Side-chain swaps in a minibinder against a Mesoplasma DUF1904 protein

The target is a DUF1904 domain-containing protein from Mesoplasma.

Target sequence: MPILKFNGTTEEKVKEYSKKINEIADLIVSKPEAILMMVNNNNIFVAKNTNKRIYVEVDWLKRSEESRVLLVQHLTNFFGNQGVNVSVKFTEINNDLYVNNEKRG

Starting binder: LSEPERMYEEALRLLREHFEDPGEARRLSVKIRRAVAEGKRRGSSKAMAEGMRVVMMAKVRLSQRAKSPEVKDKVMKFVVRVRRLVRRLAQ

Here is the predicted structure of the unmutated complex.
Amino acid sequence: MPILKFNGTTEEKVKEYSKKINEIADLIVSKPEAILMMVNNNNIFVAKNTNKRIYVEVDWLKRSEESRVLLVQHLTNFFGNQGVNVSVKFTEINNDLYVNNEKRG
Amino acid sequence: LSEPERMYEEALRLLREHFEDPGEARRLSVKIRRAVAEGKRRGSSKAMAEGMRVVMMAKVRLSQRAKSPEVKDKVMKFVVRVRRLVRRLAQ
């Protein structure tokens, strides 16, 4: 289950992005229903930067470099516009996932 | 034309339309043509998959250079189709 955690953007914008779920699923080799999108209500501060920043954390079972590169490009295309910095960080998680008391990993 | 061959031709057209460096476009075109020819000669789905991966990565590079949201979306939709095909050819 890939988990996309969005910082520095709005629920409205993430809902709009989620309309592309079938593209995302194909790019990262996942079922659309297995992709979780979370929106954090937080503020991003960078002391010496005037550009708006969006920070996306991706937790997933390790996938290919191609999947990583394609997802970063897809996110940057959608969220990146004039003056907006899109940062994406990947963290490999293990498969110790439980859903409704069943191990899914 | 087969689906990989149609996607190959579409990729070449988009390279000509969107790459400003003709030398780079020629080098990528040569790599693509060799990979497709090798796959056809050997009947190897692995060789065809390699050629389509080169196409996919060239399109990602074009997307980085495109300023128009419409061009970026068009390139990304093509990349999605190629990725789907590459996965099938590699199985």
């Amino acid at each position: 289950m890939p988990i996309l955690k969005f910082n520095g953007t709005t629920e409205e914008k993430v809902k709009e992005y989620s309309k592309k779920i079938n593209e995302i699923a194909d790019l990262i080799v996942s079922k659309p229903e297995a992709i979780l999108m979370m929106v954090n209500n937080n503020n991003i501060f960078v002391a010496k930067n005037t550009n708006k920043r969006i920070y996306v954390e991706v937790d997933w079972l390790k996938r290919s470099e191609e999947s990583r590169v394609l997802l970063v490009q897809h996110l940057t295309n959608f969220f990146g516009n004039q003056g907006v910095n899109v940062s994406v960080k990947f963290t490999e998680i293990n498969n110790d996932l439980y859903v409704n008391n069943e191990k899914r990993g | 034309l087969s689906e990989p061959e149609r996607m190959y031709e579409e990729a070449l057209r988009l390279l000509r339309e969107h790459f400003e460096d003709p030398g780079e476009a020629r080098r990528l075109s040569v790599k693509i043509r060799r990979a497709v020819a090798e796959g056809k000669r050997r009947g190897s789905s692995k060789a065809m998959a390699e050629g389509m991966r080169v196409v996919m990565m060239a399109k990602v590079r074009l997307s980085q250079r495109a300023k128009s949201p419409e061009v970026k979306d068009k390139v990304m939709k093509f990349v999605v189709r190629v990725r789907r095909l590459v996965r099938r050819l590699a199985q």

All structures and effects here come from computer predictions, and none has been confirmed by experiment.

Round 1 tries M56->I/R84->F on the starting binder, and predicted binding is reduced. Binder M56, on helix 3, lies against target L70, while R84, on helix 4, forms a salt bridge with target D26. Phenylalanine cannot pair with that charge, and branched isoleucine may fit less well than flexible methionine. The variant has no reliable modelled position, so neither idea can be checked, and the start remains the baseline.

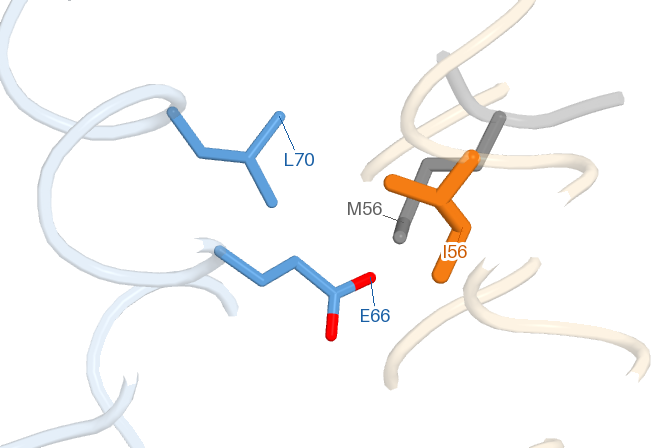
M56->I near target E66 and L70, with the old side chain in gray, the new one in orange and target residues in blue. Only one of the repeated predictions is pictured each time, with dashes for its possible hydrogen bonds; the text follows the consensus of the predictions, so the two can differ.

Round 2, M56->H/M76->T, is predicted to be strongly deleterious. Binder M76, on helix 4, touches target L27, Q73 and H74. The model cannot place the variant with confidence. Two long, greasy side chains become more polar, which plausibly costs hydrophobic contact, but their effects cannot be separated.

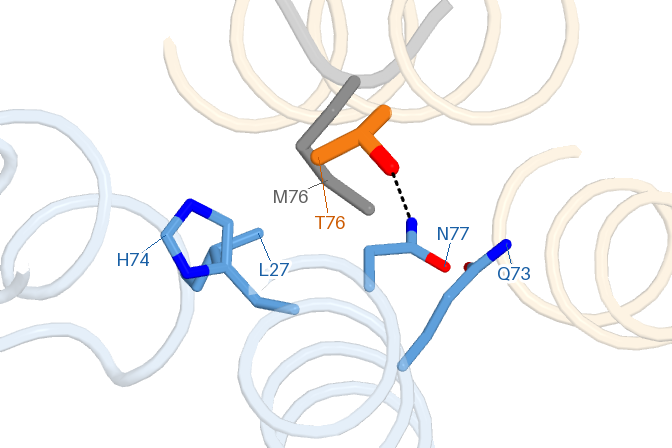
M76->T with target L27, Q73, H74 and N77.

In round 3, R53->K/R87->H is predicted to strengthen binding and becomes the baseline. Binder R53 has a salt bridge with target E66, which the lysine only grazes. H87 rests against target V29 as the arginine did, and binder Q64 loses its hydrogen bond to target Q73. These contacts don't explain the gain, and neither swap can be credited alone.

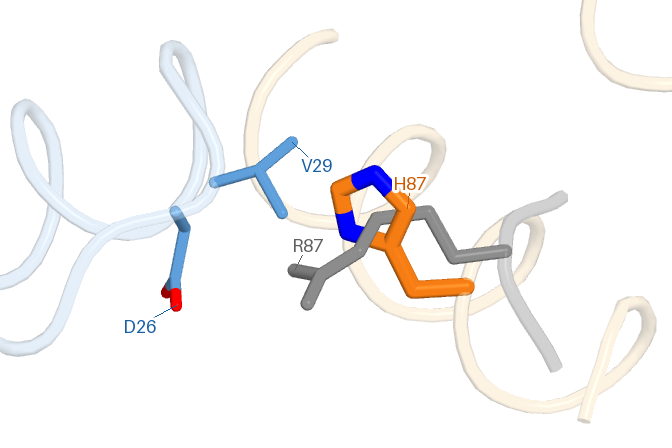
R87->H beside target D26 and V29.

Round 4 makes S63->Q, a predicted loss. The binder's serine, on helix 3, hydrogen bonds to target N77, whereas the glutamine just brushes target Q73 and N77. Binder V79 gains contact with target L70, but in this background the longer side chain seems to miss a useful hydrogen bond.

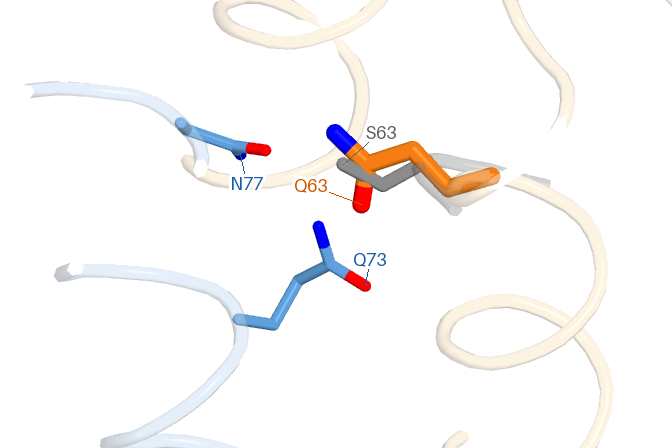
S63->Q beside target Q73 and N77.

With S63->Q/K72->R in round 5, the binder is predicted to bind much more weakly. Binder K72, on helix 4, leans on target N77, the residue that S63 also contacts. No dependable complex emerges. The drop exceeds that of S63->Q alone, so enlarging both neighbours of target N77 may be too much.

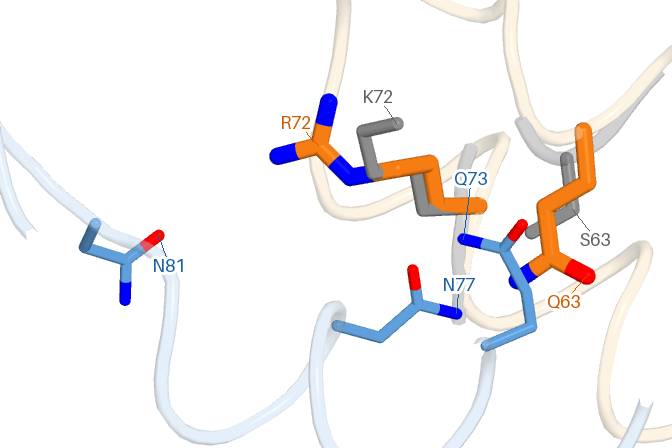
S63->Q/K72->R with target Q73, N77 and N81.

Round 6 tests K72->R/K74->L, and predicted binding is greatly reduced. Binder K74 has no consistent contact with the target, so the only direct contact altered is that of K72 with target N77. The variant's placement is again too uncertain to show what happens.

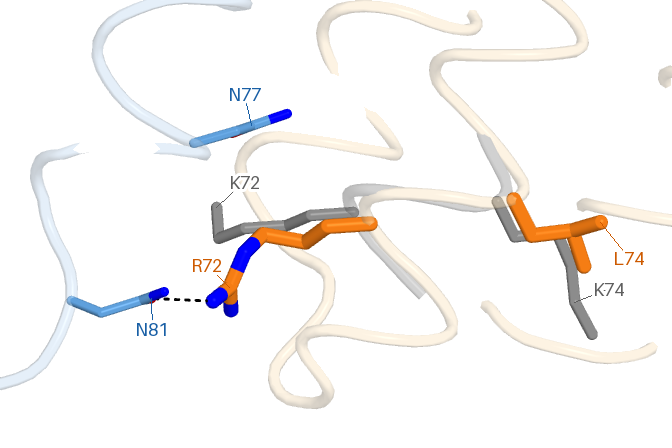
K72->R/K74->L near target N77 and N81.

K72->R by itself, in round 7, is predicted to weaken binding. The arginine still touches target N77, and binder Q64 regains its hydrogen bond to target Q73, so the contacts offer no clear cause. The charge is conserved, which suggests that lysine's slimmer shape matters. The loss is smaller than in rounds 5 and 6, implying that the partner swaps added to it.

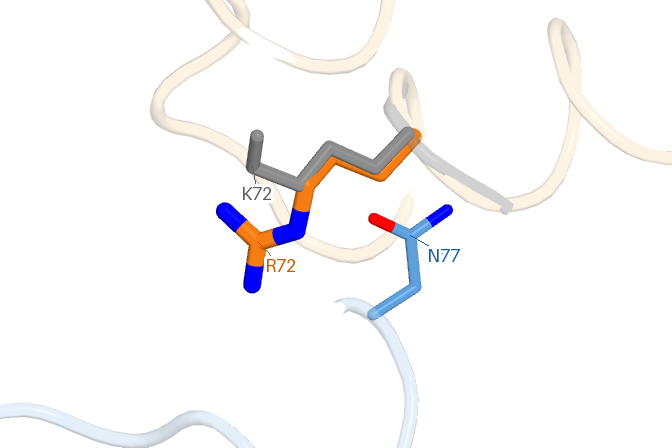
K72->R next to target N77.

Round 8 brings K59->M and a large predicted gain, making it the new baseline. Neither side chain at this helix 3 position keeps contact with the target. Elsewhere, binder K53 forms a salt bridge with target E66, V60 meets target V69 and V79 meets target L70, while binder M56 loses touch with that leucine. The effect looks indirect: trading a charge for a helix-friendly, nonpolar side chain may settle the binder's helices into a better fit.

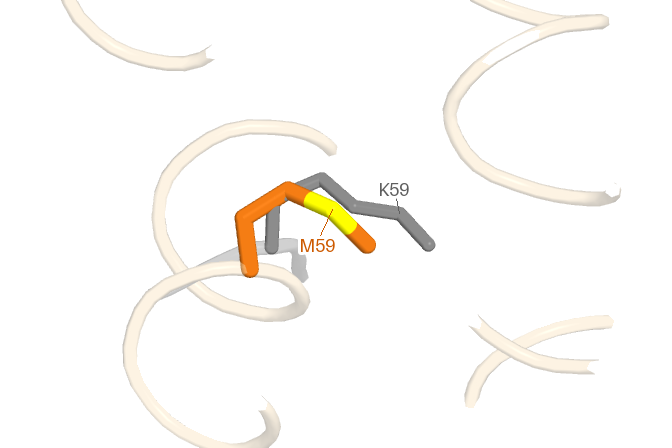
K59->M, with no target residue close enough to be drawn.

Round 9, S63->T/K72->Q, is predicted to be deleterious. Like the serine, binder T63 touches target Q73 and hydrogen bonds to target N77, and Q72 stays against that asparagine. Binder M76 even adds contacts with target L27 and H74, so the contacts leave the loss unexplained. Losing the lysine's charge or putting a branched residue in the helix could each contribute.

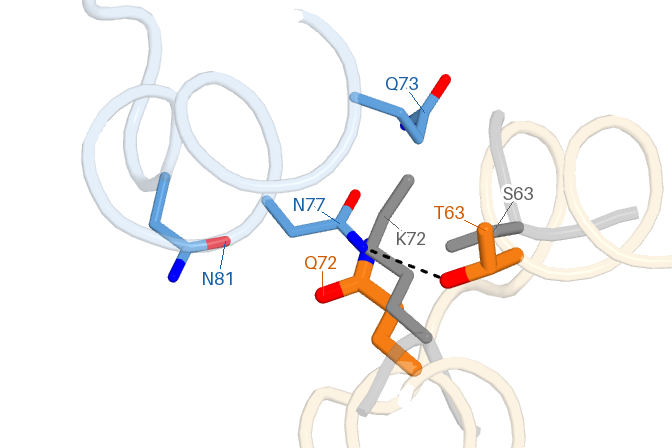
S63->T/K72->Q with target Q73, N77 and N81.

In round 10, M76->H is predicted to weaken binding greatly. The binder's methionine lies against target Q73 in this baseline, and with histidine the model finds no convincing arrangement. A rigid, polar ring is probably a poor substitute for a flexible, nonpolar chain here.

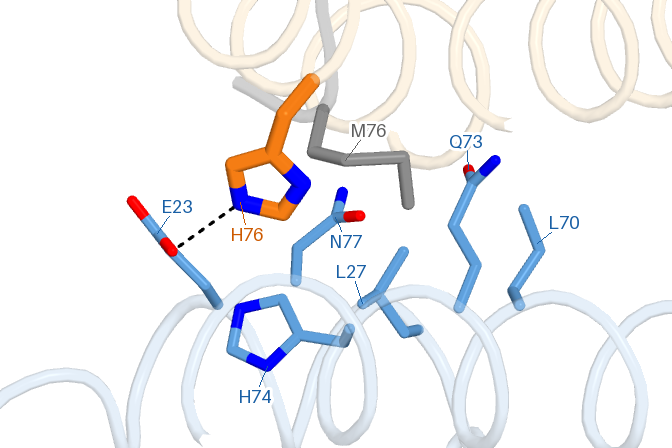
M76->H among target E23, L27, L70, Q73, H74 and N77.

Round 11 swaps R83->Q/R84->S, and the variant is predicted to bind more weakly. Binder R83, on helix 4, hydrogen bonds to the backbone of target L27 and to target S64 and S67. Glutamine keeps the L27 and S67 bonds and nestles against target L27 and L70, but S84 no longer reaches target D26. Binder K53 also loses its salt bridge to target E66, which M56 now touches. Removing two positive charges near an acidic surface is a plausible cause.

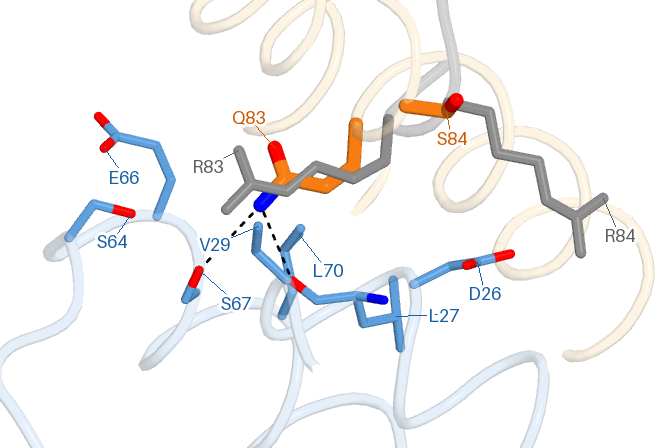
R83->Q/R84->S with target D26, L27, V29, S64, E66, S67 and L70.

For S63->Q/R83->K in round 12, predicted binding is improved, and both swaps enter the baseline. This time binder Q63 holds the serine's contact with target Q73 and its hydrogen bond to target N77. K83 gives up the bond to target S64, keeps those to the target L27 backbone and S67, and also presses against L27. Binder M56 regains target L70 and M76 regains target L27 and H74, though V60 leaves target Q73. Given round 4, glutamine's fit apparently depends on its background, which now includes M59 and K83.

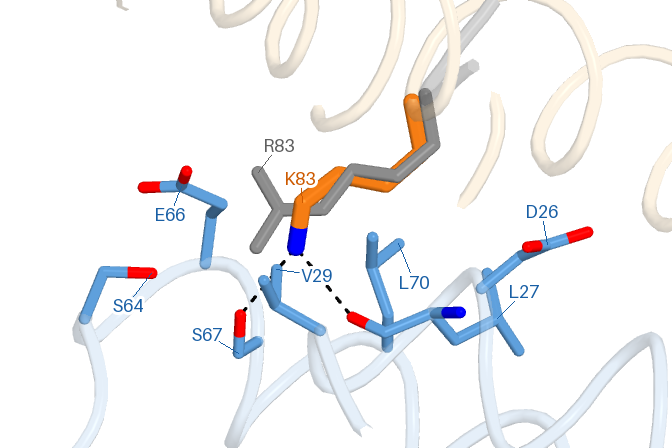
R83->K with target D26, L27, V29, S64, E66, S67 and L70.

Round 13 applies M76->H to this baseline, with a large predicted loss. The methionine being replaced now spans target L27, Q73 and H74, and the variant cannot be placed reliably. Matching results in two backgrounds suggest that this patch suits methionine's flexible, hydrophobic chain far better than histidine's ring.

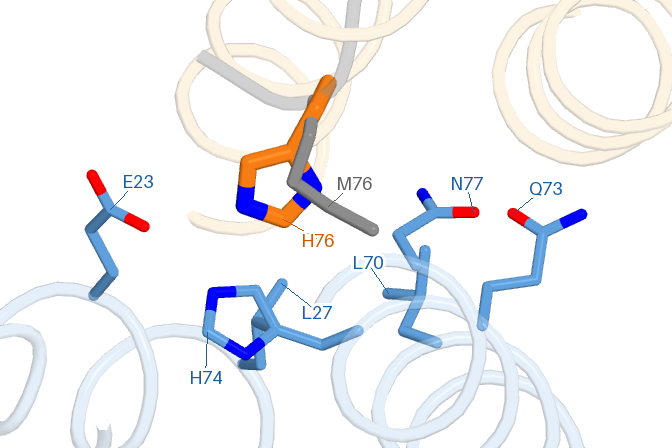
M76->H surrounded by target E23, L27, L70, Q73, H74 and N77.

Round 14, Q63->S/K83->M, is predicted to weaken binding. Serine makes the same contacts as glutamine with target Q73 and N77. Binder M83 still touches target L27, but it has no amine to hydrogen bond with that residue's backbone or with target S67. Binder M76 slips off target L27 and H74, while V60 returns to target Q73. The missing hydrogen bonds are a likely cause, although the swaps are not tested separately.

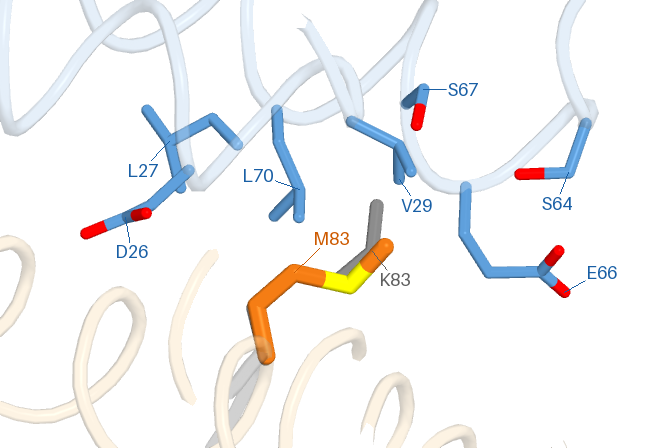
K83->M with target D26, L27, V29, S64, E66, S67 and L70.

R84->K in round 15 is predicted to be neutral, and the baseline keeps its arginine. The lysine stays against target D26 without the salt bridge, and binder M56 loses contact with target L70. That salt bridge thus seems dispensable, at least while a long, positive side chain remains beside the aspartate.

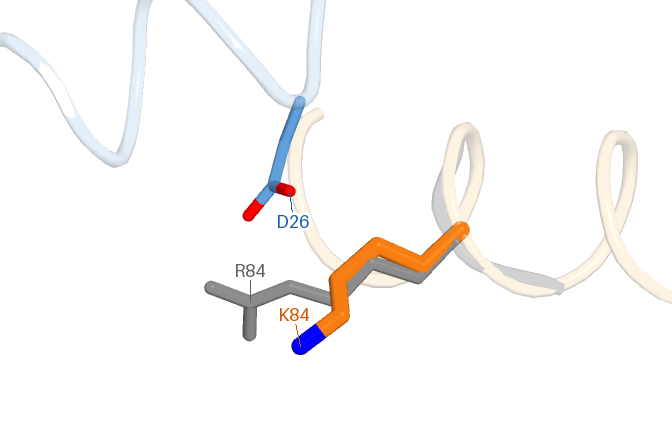
R84->K next to target D26.

In round 16, Q63->L/K72->H is predicted to be strongly deleterious. Binder L63 cannot hydrogen bond to target N77 and only skims target L70 and Q73, while H72 still touches the asparagine. Other binder contacts shift: M56 moves from target L70 to E66, V60 picks up target L70, M57 leaves target V69, and D73 loses its salt bridge with target K20. Disturbing both partners of target N77 may unseat the wider interface.

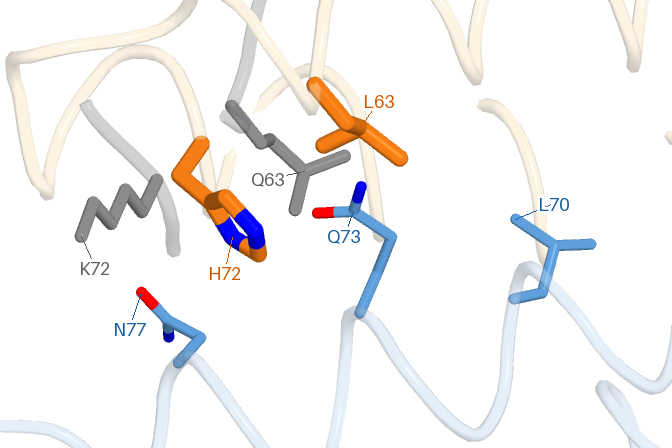
Q63->L/K72->H with target L70, Q73 and N77.

The best design overall is the round 12 baseline, which carries R53->K/K59->M/S63->Q/R83->K/R87->H. Its modelled interface is confident, and it is predicted to bind much more tightly than the start.

Final binder: LSEPERMYEEALRLLREHFEDPGEARRLSVKIRRAVAEGKRRGSSKAMAEGMKVVMMAMVRLQQRAKSPEVKDKVMKFVVRVKRLVHRLAQ

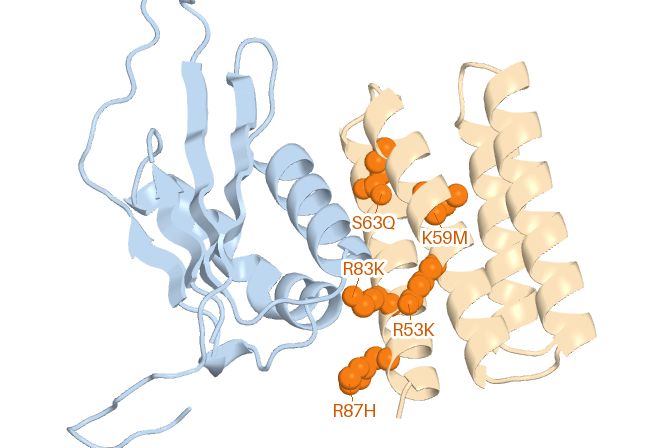
The whole final complex, with the target in pale blue, the binder in pale orange and side chains that differ from the start as orange spheres.

Against this target, the predictions favor a nonpolar centre on binder helices 3 and 4. Binder M56, M57, V60 and V79 cover target V69 and L70, while M76 and V80 meet target L27. Methionine at 76 has the clearest support among these, and methionine at 59 helps without touching the target.

Around that centre, they favor polar side chains. Binder position 63 does best when it hydrogen bonds to target N77, through serine or glutamine depending on the background, with lysine beside it at 72. Position 83 appears to need a hydrogen bond donor for the target L27 backbone and S67, as lysine or arginine provides, and either of those residues serves at 84 next to target D26. The best design also pairs binder K53, D73 and K77 with target E66, K20 and E23, respectively, and rests H87 on target V29, though none of these is tested alone.

The clearest swaps to avoid are histidine at binder position 76 and arginine at 72. On weaker evidence from paired swaps, the predictions also disfavor replacing M56, putting nonpolar residues at 63 or 83, and removing the positive charge at 72 or 84.